User: Here is the target, a bacterial methylated-DNA-[protein]-cysteine S-methyltransferase DNA binding domain-containing protein: MSKFKDGVIKVVSKVPYGKVVSYGQVALYIGIPRAARQVGWTLNRMEGVENVPWWRVINNQGRISIKGSKYTAQDQRKLLIEEGVKVNDDLTLDIEKYRFVPNQNSLEKLGMDSIYLEMISTKIPYSKYFPKGRLAKLTKKVQK

And here is the starting antibody Fv: VH: QVQLQESGPGLVAPSQSLSITCTVSGFSLTDDVVNWVRQPPGKGLEWLGMINFKGITAYNSALKSRLSISKDNSKSQVFLKMNSLHTDDTARYYCARNEPGNIAYWGQGTTVTVSS VL: DIVLTQSPASLSASVGETVTITCRASGNIYDELAWYQQKQGKSPQLLVYYADNLADGVPSRFSGSGSGTQYSLKINSLQPDDFGSYYCQHMNRTSTFGGGTKLEIK

Predicted structure:
């Protein structure tokens, strides 16, 4: 039973209906920011993946890019359209319109390390993947 | 500026059909999802259905057999049709635009009374 | 189909009091719950989305909480403008509303 697989399931299951995240966001939220490819690989090979909203995970450029999967790119496009996400014929979408960014409470429910959250949320480009205003509160707590 | 405005018949007899038009401005029906919601006098909100940017619809399962939602993108209009009216279909009818996970933009609503 | 049960159906309170309204889902809705305020004769207005995100322009005395099947809206230090009806809503491909809570001045 992989801790990484459990992390992927936990984060992806939090993405709401009609919203999306990037593979990089999933990797960030499980505490392993360079593991975006491994997130994709895990979702592609996971048994019981139909019970996880895998279609809500796309690349950071707003493109459906799944390959060698149980499900096709057209399957993912269909599922997203059914949720009200506009996906173009070329498999692109405006990711910023539909991007899910967890709030403080959601990040706490995911069990994320507060020191990790503070360190990574200040770094460009990662700051847009975390709630605004969160940084100042965490910084004051750490300084003590 | 996002606006939605409903236009309906006011008074309709039982067993007849209801037709309501929602006219939108400030956004395109090719980009967004529109919902229909009703509220009987003194009662709560009831979701009726939606139509998305591709014309895909979903309906309240209890009312599905009597409902039809369509649109004309070029006229910026969404249409609600309900067949076989009963007196308990008396309500204020709203059209409203989706945001992911909520309904943030509502019309003023139009009152429909079903009475002999 | 998910059913939402709101409680209480009505509530009387004084200005300055804190009140809590609850919404119970018949199955796990994964925080996909919104709260709306409706004043008499007006269209509903969004207060909270995704269980605990405050909508723009909503005063911080409003807060949402909960998970799984149990959700709450809390209103601290009631103001005269807060009296009206409140609805929870779950939305995915289809949508459903709770039965509503009427909040009246005592």
């Amino acid at each position: 039973m992989s801790k990484f697989k459990d992390g992927v399931i936990k984060v992806v299951s939090k993405v709401p209906y009609g919203k999306v995240v990037s593979y990089g966001q999933v990797a960030l939220y499980i505490g392993i920011p360079r593991a975006a490819r491994q997130v994709g690989w895990t979702l592609n090979r996971m048994e019981g993946v139909e019970n996880v909203p895998w279609w809500r995970v796309i690349n950071n450029q707003g493109r459906i890019s799944i390959k060698g999967s149980k499900y096709t790119a057209q399957d993912q496009r269909k599922l997203l359209i059914e949720e009200g996400v506009k996906v173009n014929d070329d498999l692109t979408l405006d990711i910023e319109k539909y991007r899910f960014v967890p709030n403080q409470n959601s990040l706490e429910k995911l069990g994320m390390d507060s020191i990790y959250l503070e360190m990574i949320s200040t770094k460009i480009p990662y700051s847009k993947y975390f709630p605004k205003g969160r940084l100042a509160k965490l910084t004051k707590k750490v300084q003590k | 500026q996002v606006q939605l405005q409903e236009s309906g018949p006011g008074l309709v007899a039982p067993s007849q059909s209801l037709s309501i038009t929602c006219t939108v401005s400030g956004f395109s029906l090719t980009d967004d999802v529109v919902n229909w919601v009703r509220q009987p006098p003194g009662k709560g909100l009831e979701w009726l259905g939606m139509i998305n940017f591709k014309g895909i619809t979903a309906y309240n399962s209890a009312l599905k057999s009597r409902l039809s939602i369509s649109k004309d993108n070029s006229k910026s209009q969404v249409f609600l049709k309900m067949n076989s009216l009963h007196t308990d279909d008396t309500a204020r009818y709203y059209c409203a635009r989706n945001e992911p996970g909520n309904i943030a933009y509502w019309g003023q609503g139009t009152t429909v009374t079903v009475s002999s | 189909d998910i059913v939402l049960t709101q409680s209480p159906a009505s509530l009387s309170a004084s200005v300055g009091e804190t009140v809590t309204i609850t919404c119970r889902a018949s199955g796990n809705i994964y925080d996909e719950l919104a709260w709306y305020q409706q004043k008499q004769g007006k269209s509903p207005q969004l207060l909270v989305y995704y269980a605990d995100n405050l909508a723009d322009g909503v005063p911080s005395r409003f807060s949402g909480s909960g998970s799984g099947t149990q959700y709450s809206l809390k209103i601290n230090s009631l103001q005269p403008d807060d009296f009206g009806s409140y609805y929870c809503q779950h939305m995915n491909r289809t949508s459903t509303f709770g039965g509503g809570t009427k909040l009246e001045i005592k």

Where do they meet?

Advisor: The heavy chain faces target Ile81, the Gly84–Lys86 loop and Lys97. The light chain faces target Lys14, the Pro16–Lys19 loop, Asn103, Asn105 and Lys109. Numbering runs sequentially along each chain. All structures and binding changes here are computed from predicted interfaces, not measured.

User: Is light Asp52→Asn harmful or helpful?

Advisor: Very harmful, the prediction says. In CDR-L2, Asp52 hydrogen-bonds to target Asn103 and Asn105; with Asn, no reliable binding pose emerges. The side chains are similar in size, so the carboxylate probably matters, as a hydrogen-bond acceptor or as negative charge near a lysine-rich surface.

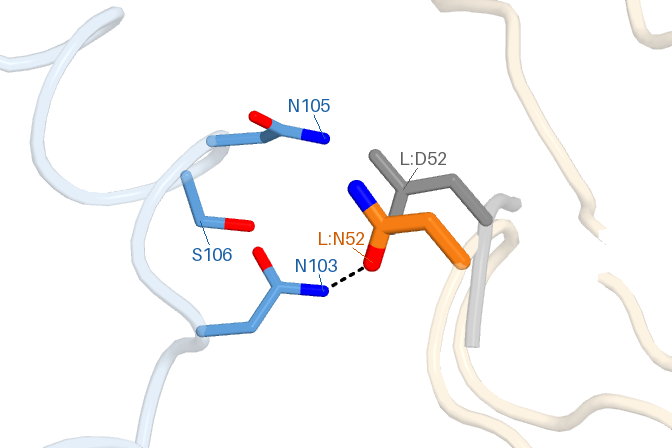
Light Asp52→Asn beside target Asn103, Asn105 and Ser106, with the old side chain gray, the new one orange and target residues blue. In every panel, a dashed line is a polar contact in that particular model; the text follows the consensus of the predictions, so the two can differ.

User: Does the light Met91→Gln mutant lose or gain affinity?

Advisor: It gains predicted affinity and becomes the best design so far. Neither residue at this CDR-L3 position holds a steady contact with the target, so the contacts leave the gain unexplained.

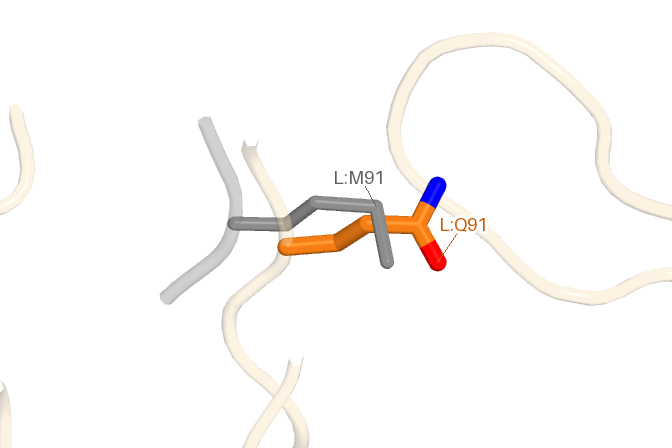
Light Met91→Gln, with no target residue near enough to draw.

User: Does light Tyr30→Arg damage the interface?

Advisor: No, binding is predicted to benefit, and the edit is kept alongside Gln91. This CDR-L1 position makes no lasting target contact before or after, so again there is no direct explanation.

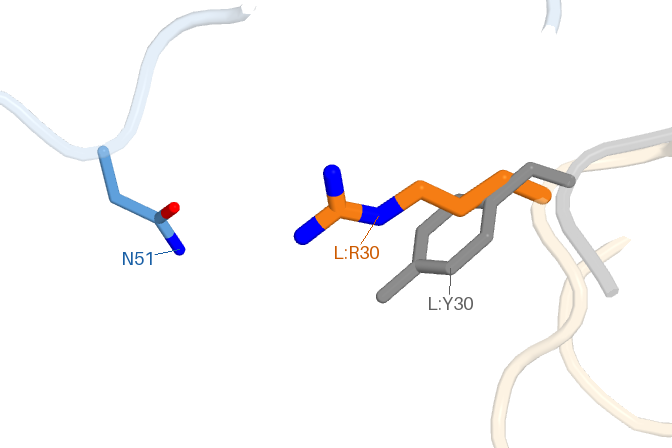
Light Tyr30→Arg near target Asn51.

User: How does a mutant with heavy Thr30→Glu, Asp32→Trp and Phe53→Ile, plus light Glu32→Met, rank against the best design so far?

Advisor: Far below it in the prediction, with no dependable pose. Heavy Thr30 has a backbone hydrogen bond to target Lys86, heavy Asp32 pairs with target Lys97, and heavy Phe53 rests on target Ile81 and Gly84–Lys86. Light Glu32 touches target Pro16 and bonds to the Tyr17 backbone. Replacing both acids with hydrophobic groups could be costly, but no single edit can be blamed.

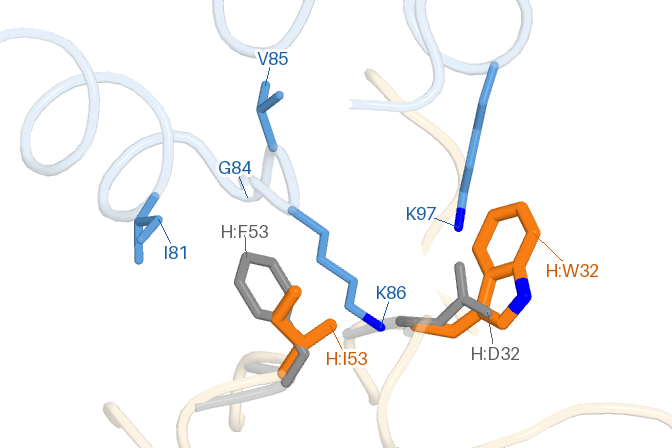
Heavy Phe53→Ile and Asp32→Trp, laid onto the earlier pose, with target Ile81, Gly84–Lys86 and Lys97.

User: Are light Tyr50→Arg, Asp52→Ser, Asn92→Ser and Arg93→Lys harmful or helpful together?

Advisor: Very harmful, according to the model, and the pose shifts. Light Tyr50 lies against target Pro16 and Lys19, whereas Arg reaches the target's Ser13 backbone and Pro53, close to the like charge of Arg56. Light Ser52 gives up the bonds to target Asn103 and Asn105. Light Ser92 gains a backbone bond to target Tyr17 as Lys93 loses one, and light Asp31 leaves target Lys14. New contacts, including a salt bridge from light Glu32 to target Arg56, apparently fail to compensate.

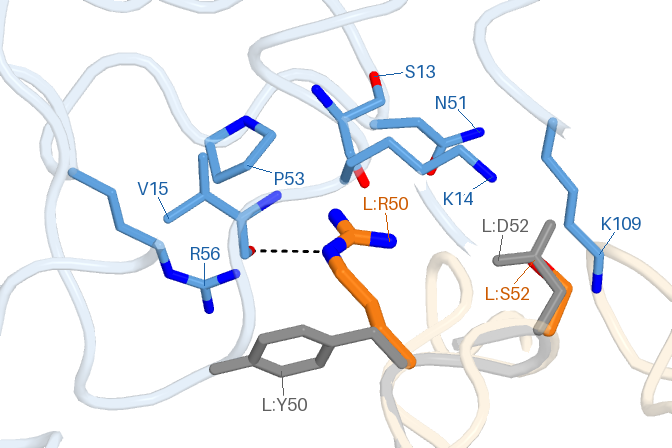
Light Tyr50→Arg and Asp52→Ser, with the old binder laid onto the new pose, near target Ser13, Lys14, Pro53 and Arg56.

User: Do heavy Asp32→Ser, Lys54→Arg and Ile56→Thr, with light Arg30→Glu, lose or gain affinity?

Advisor: They lose a great deal of predicted affinity. Heavy Ser32 drops the salt bridge to target Lys97, heavy Arg54 keeps a positive charge beside target Arg77, and heavy Thr56 loses a faint touch on target Ile81. Light Glu30 gains a salt bridge to target Lys14, so an added charge pair does not guarantee a better design.

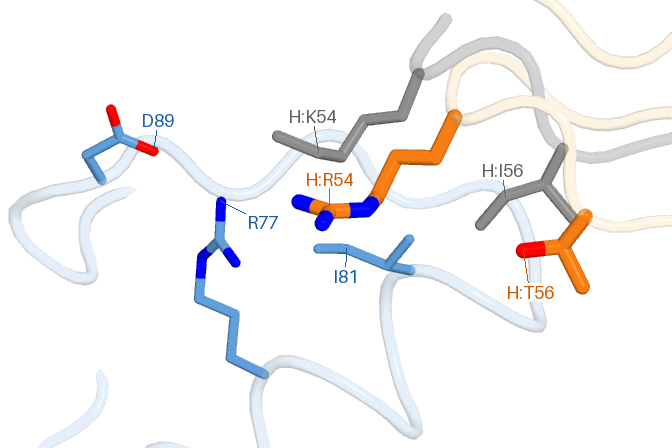
Heavy Lys54→Arg and Ile56→Thr near target Arg77, Ile81 and Asp89.

User: Do heavy Phe53→Tyr and Ala58→Phe, with light Asp31→Glu and Glu32→Asp, damage the interface?

Advisor: No, predicted binding improves, and all four edits carry forward. In CDR-H2, Tyr53 still covers target Ile81, Val85 and Lys86 and adds a hydrogen bond to the Val87 backbone, as its hydroxyl allows. Heavy Phe58 reaches target Glu82, which the small Ala does not. The swapped light acids preserve their contacts with target Lys14, Pro16 and Tyr17, while heavy Pro100 trades target Lys19 for Lys97 and Tyr98. Broader packing may help, but the credit belongs to the set.

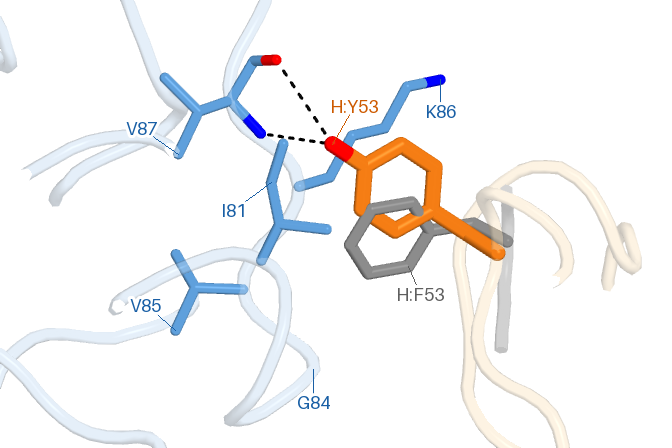
Heavy Phe53→Tyr with target Ile81 and Gly84–Val87.

User: Where does heavy Asp32→Asn with light Tyr50→Arg, Gln91→Tyr and Asn92→Lys rank?

Advisor: Far below the best design so far, as computed. Heavy Asn32 reduces the salt bridge with target Lys97 to a hydrogen bond. Light Arg50 keeps target Pro16 but loses Phe100 and sits near positive Lys19. Light Tyr91 touches target Tyr17, as Gln91 does by now, and light Lys92 packs there in place of a backbone bond. Removing an acid and adding bases plausibly suits this basic surface poorly.

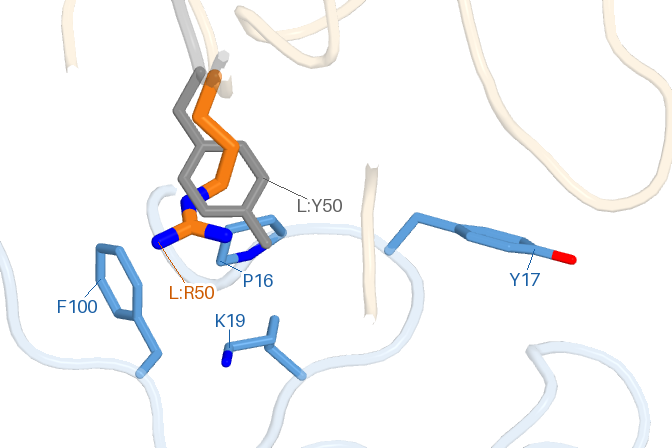
Light Tyr50→Arg with target Pro16, Tyr17, Lys19 and Phe100.

User: Is heavy Asp32→Glu harmful or helpful?

Advisor: Neither, the model suggests, so Asp stays. The longer acid keeps the salt bridge from CDR-H1 to target Lys97, with some reshuffling of other contacts. That flexible lysine seems to accommodate either length.

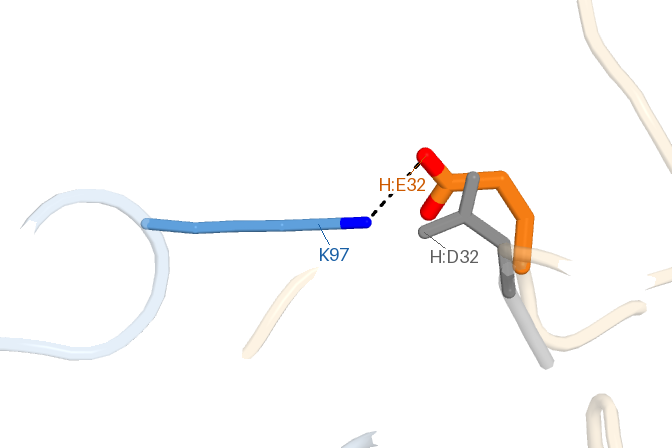
Heavy Asp32→Glu with target Lys97.

User: Do heavy Thr30→Asn, Tyr53→Phe and Gly101→Arg, with light Asp32→Ser, lose or gain affinity?

Advisor: Predicted affinity falls sharply. Heavy Asn30 retains the backbone bond to target Lys86, but heavy Phe53 loses the bond to target Val87. Heavy Gly101 grazes target Tyr17 and Gly18, while Arg finds no steady partner. Light Ser32 lets go of target Pro16 and the Tyr17 backbone. Since earlier designs dock with Phe53, I suspect the last two edits more, though neither is isolated.

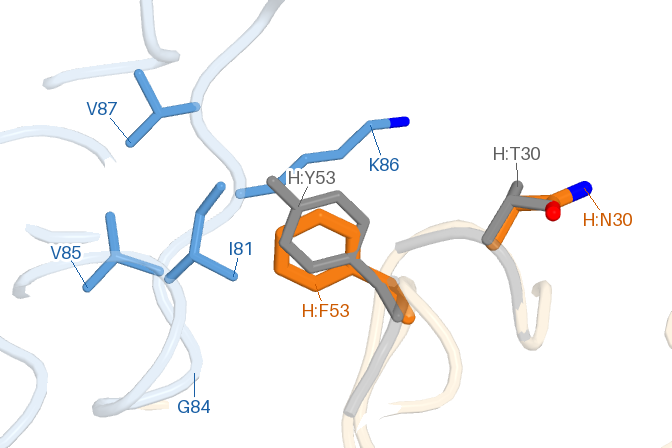
Heavy Tyr53→Phe and Thr30→Asn with target Ile81 and Gly84–Val87.

User: Does heavy Pro100→Tyr damage the interface?

Advisor: Yes, binding is expected to suffer, so Pro stays. In CDR-H3, Pro100 fits against target Lys97 and Tyr98. Tyr touches Lys19 and Lys97 instead, and heavy Val33 loses target Gly84. Proline's compact, rigid ring may fit better or hold the loop in shape.

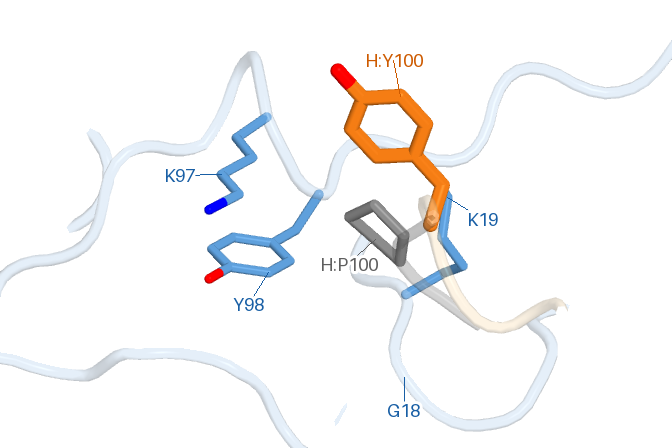
Heavy Pro100→Tyr with target Gly18, Lys19, Lys97 and Tyr98.

User: How does heavy Tyr53→Thr rank?

Advisor: About level with the best design so far in the prediction, and Tyr is retained. Thr only brushes target Gly84–Lys86, giving up the ring's packing and the Val87 bond. Heavy Thr30 loses its backbone bond to target Lys86, while heavy Asp31 gains one to target Lys97. Despite its extensive contacts, the ring appears dispensable.

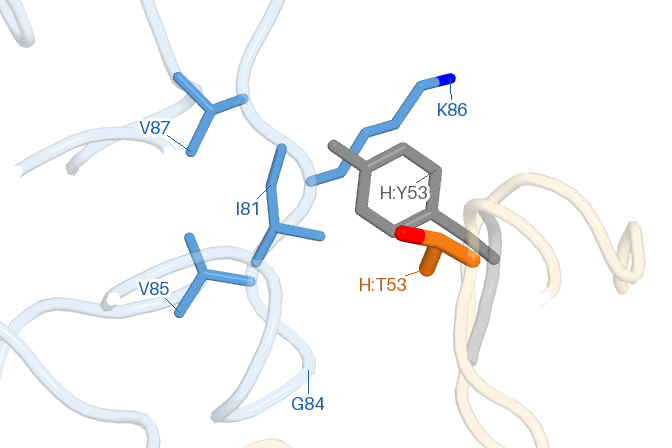
Heavy Tyr53→Thr with target Ile81 and Gly84–Val87.

User: Is going back with light Arg30→Tyr harmful or helpful?

Advisor: Neither, as modelled, and Arg remains. By now Arg30 touches target Ser13 and Asn51 and bonds to the Asn51 backbone. Tyr keeps only Ser13, while light Gly66 gains a backbone bond to target Lys109. Arginine's earlier advantage seems to depend on the surrounding sequence.

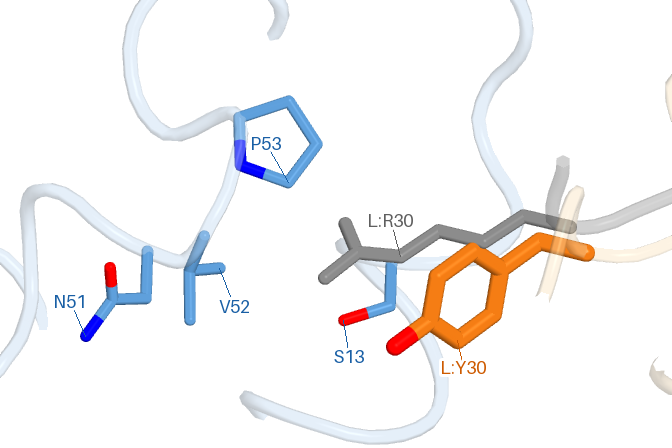
Light Arg30→Tyr with target Ser13 and Asn51–Pro53.

User: Do heavy Asp31→Leu and Gly101→Thr, with light Tyr50→Phe and Asp52→Glu, lose or gain affinity?

Advisor: They lose heavily in predicted affinity, and no convincing pose remains. Heavy Leu31 cannot replace the salt bridge to target Lys86, and heavy Thr101 adds bulk near target Tyr17 and Gly18. Light Phe50 removes the hydroxyl from the ring lying on target Pro16 and Phe100, and light Glu52 lengthens the acid serving target Asn103 and Asn105. Any of these could contribute.

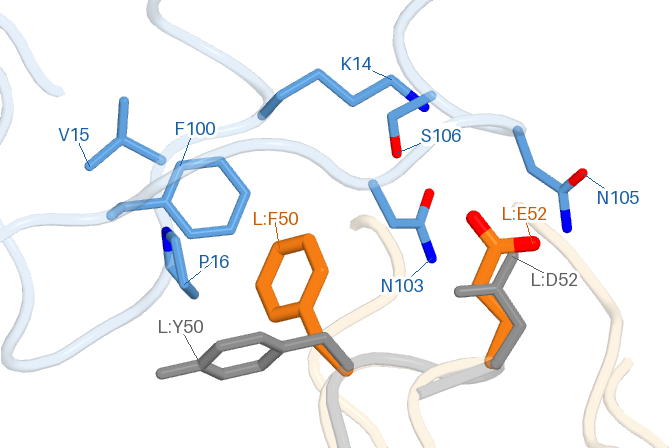
Light Tyr50→Phe and Asp52→Glu, laid onto the earlier pose, near target Pro16, Phe100, Asn103 and Asn105.

User: Do heavy Asp32→Tyr, Asn52→Pro and Tyr53→Leu, with light Asn92→Ser, damage the interface?

Advisor: No, predicted binding holds, though the mutant is not adopted. Heavy Tyr32 replaces the salt bridge by both hydrogen-bonding to and packing against target Lys97, so an acid is not essential here. Heavy Pro52 trades a bond to the target's Ile81 backbone for packing on Glu82. Heavy Leu53 covers just target Gly84 and Lys86, and light Ser92 only skims target Tyr17. Gains and losses may be cancelling.

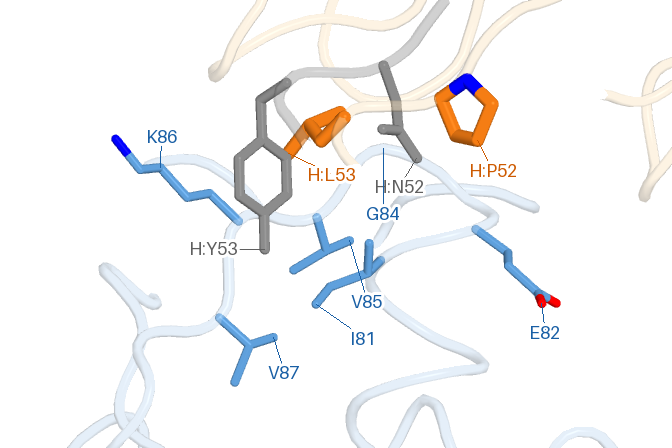
Heavy Tyr53→Leu and Asn52→Pro with target Ile81, Glu82 and Gly84–Val87.

User: Where do heavy Ile56→Leu, Asn102→Leu and Ala104→Val, with light Asn92→Gly, rank?

Advisor: Above the best design so far in the prediction, so all four are kept. Heavy Ile56 hardly reaches target Ile81, whereas Leu joins heavy Phe58 against target Glu82, presumably along its nonpolar stem. Heavy positions 102 and 104 have no steady target contact before or after, and light Gly92 gives up a backbone bond to target Tyr17. The added packing is a plausible reason, but indirect effects on the loops could matter too.

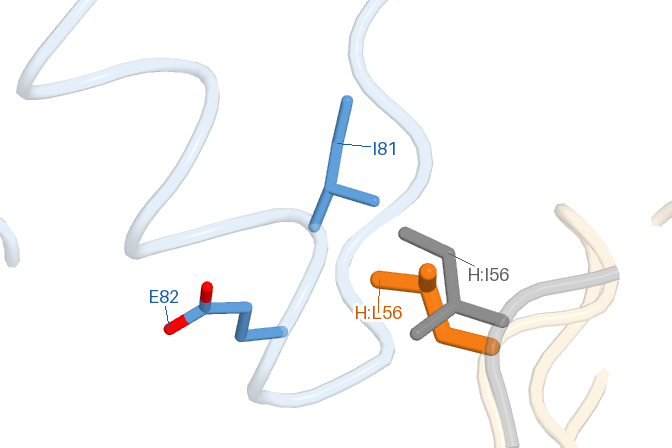
Heavy Ile56→Leu with target Ile81 and Glu82.

User: Are heavy Tyr53→Phe and Pro100→Asp, with light Arg30→Tyr and Gly92→Asn, harmful or helpful?

Advisor: Very harmful in the model, which finds no trustworthy pose. The edits put at risk heavy Tyr53's bond to target Val87, heavy Pro100's packing on target Lys97 and Tyr98, light Arg30's bond to target Asn51, and light Gly92's slight touch on target Tyr17. Phe53, Tyr30 and Asn92 all occur in the starting design, which makes Asp100 the likeliest cause, though it is not tried alone.

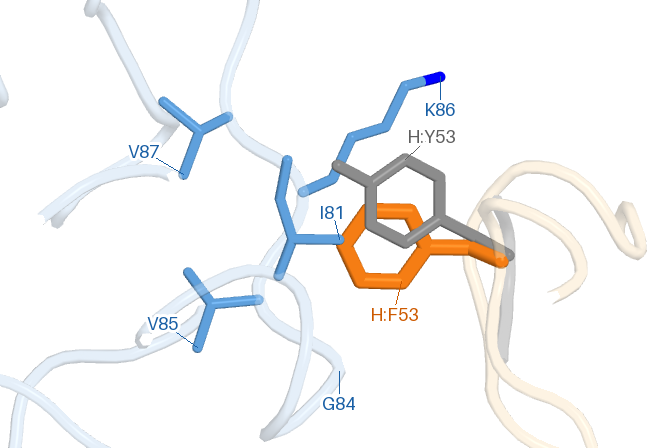
Heavy Tyr53→Phe, laid onto the earlier pose, with target Ile81 and Gly84–Val87.

User: Which design is best overall?

Advisor: The one carrying heavy Tyr53, Leu56, Phe58, Leu102 and Val104 with light Arg30, Glu31, Asp32, Gln91 and Gly92. It is predicted to bind far better than the start, with a confidently modelled interface: VH: QVQLQESGPGLVAPSQSLSITCTVSGFSLTDDVVNWVRQPPGKGLEWLGMINYKGLTFYNSALKSRLSISKDNSKSQVFLKMNSLHTDDTARYYCARNEPGLIVYWGQGTTVTVSS VL: DIVLTQSPASLSASVGETVTITCRASGNIREDLAWYQQKQGKSPQLLVYYADNLADGVPSRFSGSGSGTQYSLKINSLQPDDFGSYYCQHQGRTSTFGGGTKLEIK

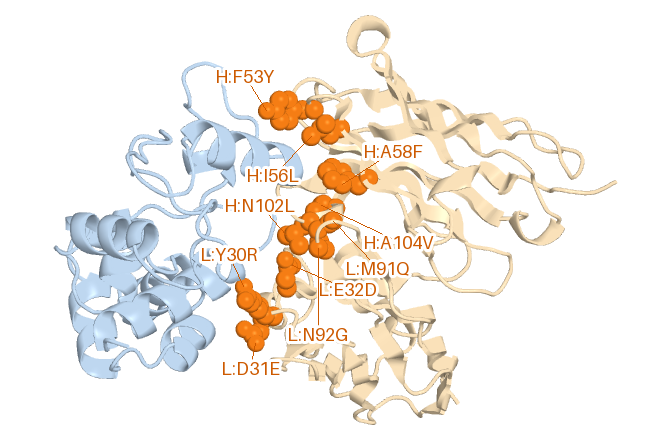
The final complex, with the target pale blue, the binder pale orange and side chains that differ from the start as orange spheres.

User: What does this target want from a binder?

Advisor: The predictions favor acids facing its lysines: heavy Asp31 at target Lys86, Asp or Glu at light 31 for target Lys14, and Asp or Glu at heavy 32 for target Lys97, where Tyr also passes in one combination. The clearest preferences, each backed by a single edit, are light Asp52 at target Asn103 and Asn105, and heavy Pro100 against target Lys97 and Tyr98.

The favored designs also keep light Tyr50 on target Pro16 and Phe100, an acid at light 32 for the target's Tyr17 backbone, Gln at light 91, and hydrophobic heavy Leu56 and Phe58 at target Glu82. Heavy 53 and light 30 are more forgiving than their contacts suggest.

The predictions argue against neutralizing light Asp52 or replacing heavy Pro100. Arg at light 50 and larger residues at heavy Gly101 also look best avoided, although that evidence comes only from combined edits.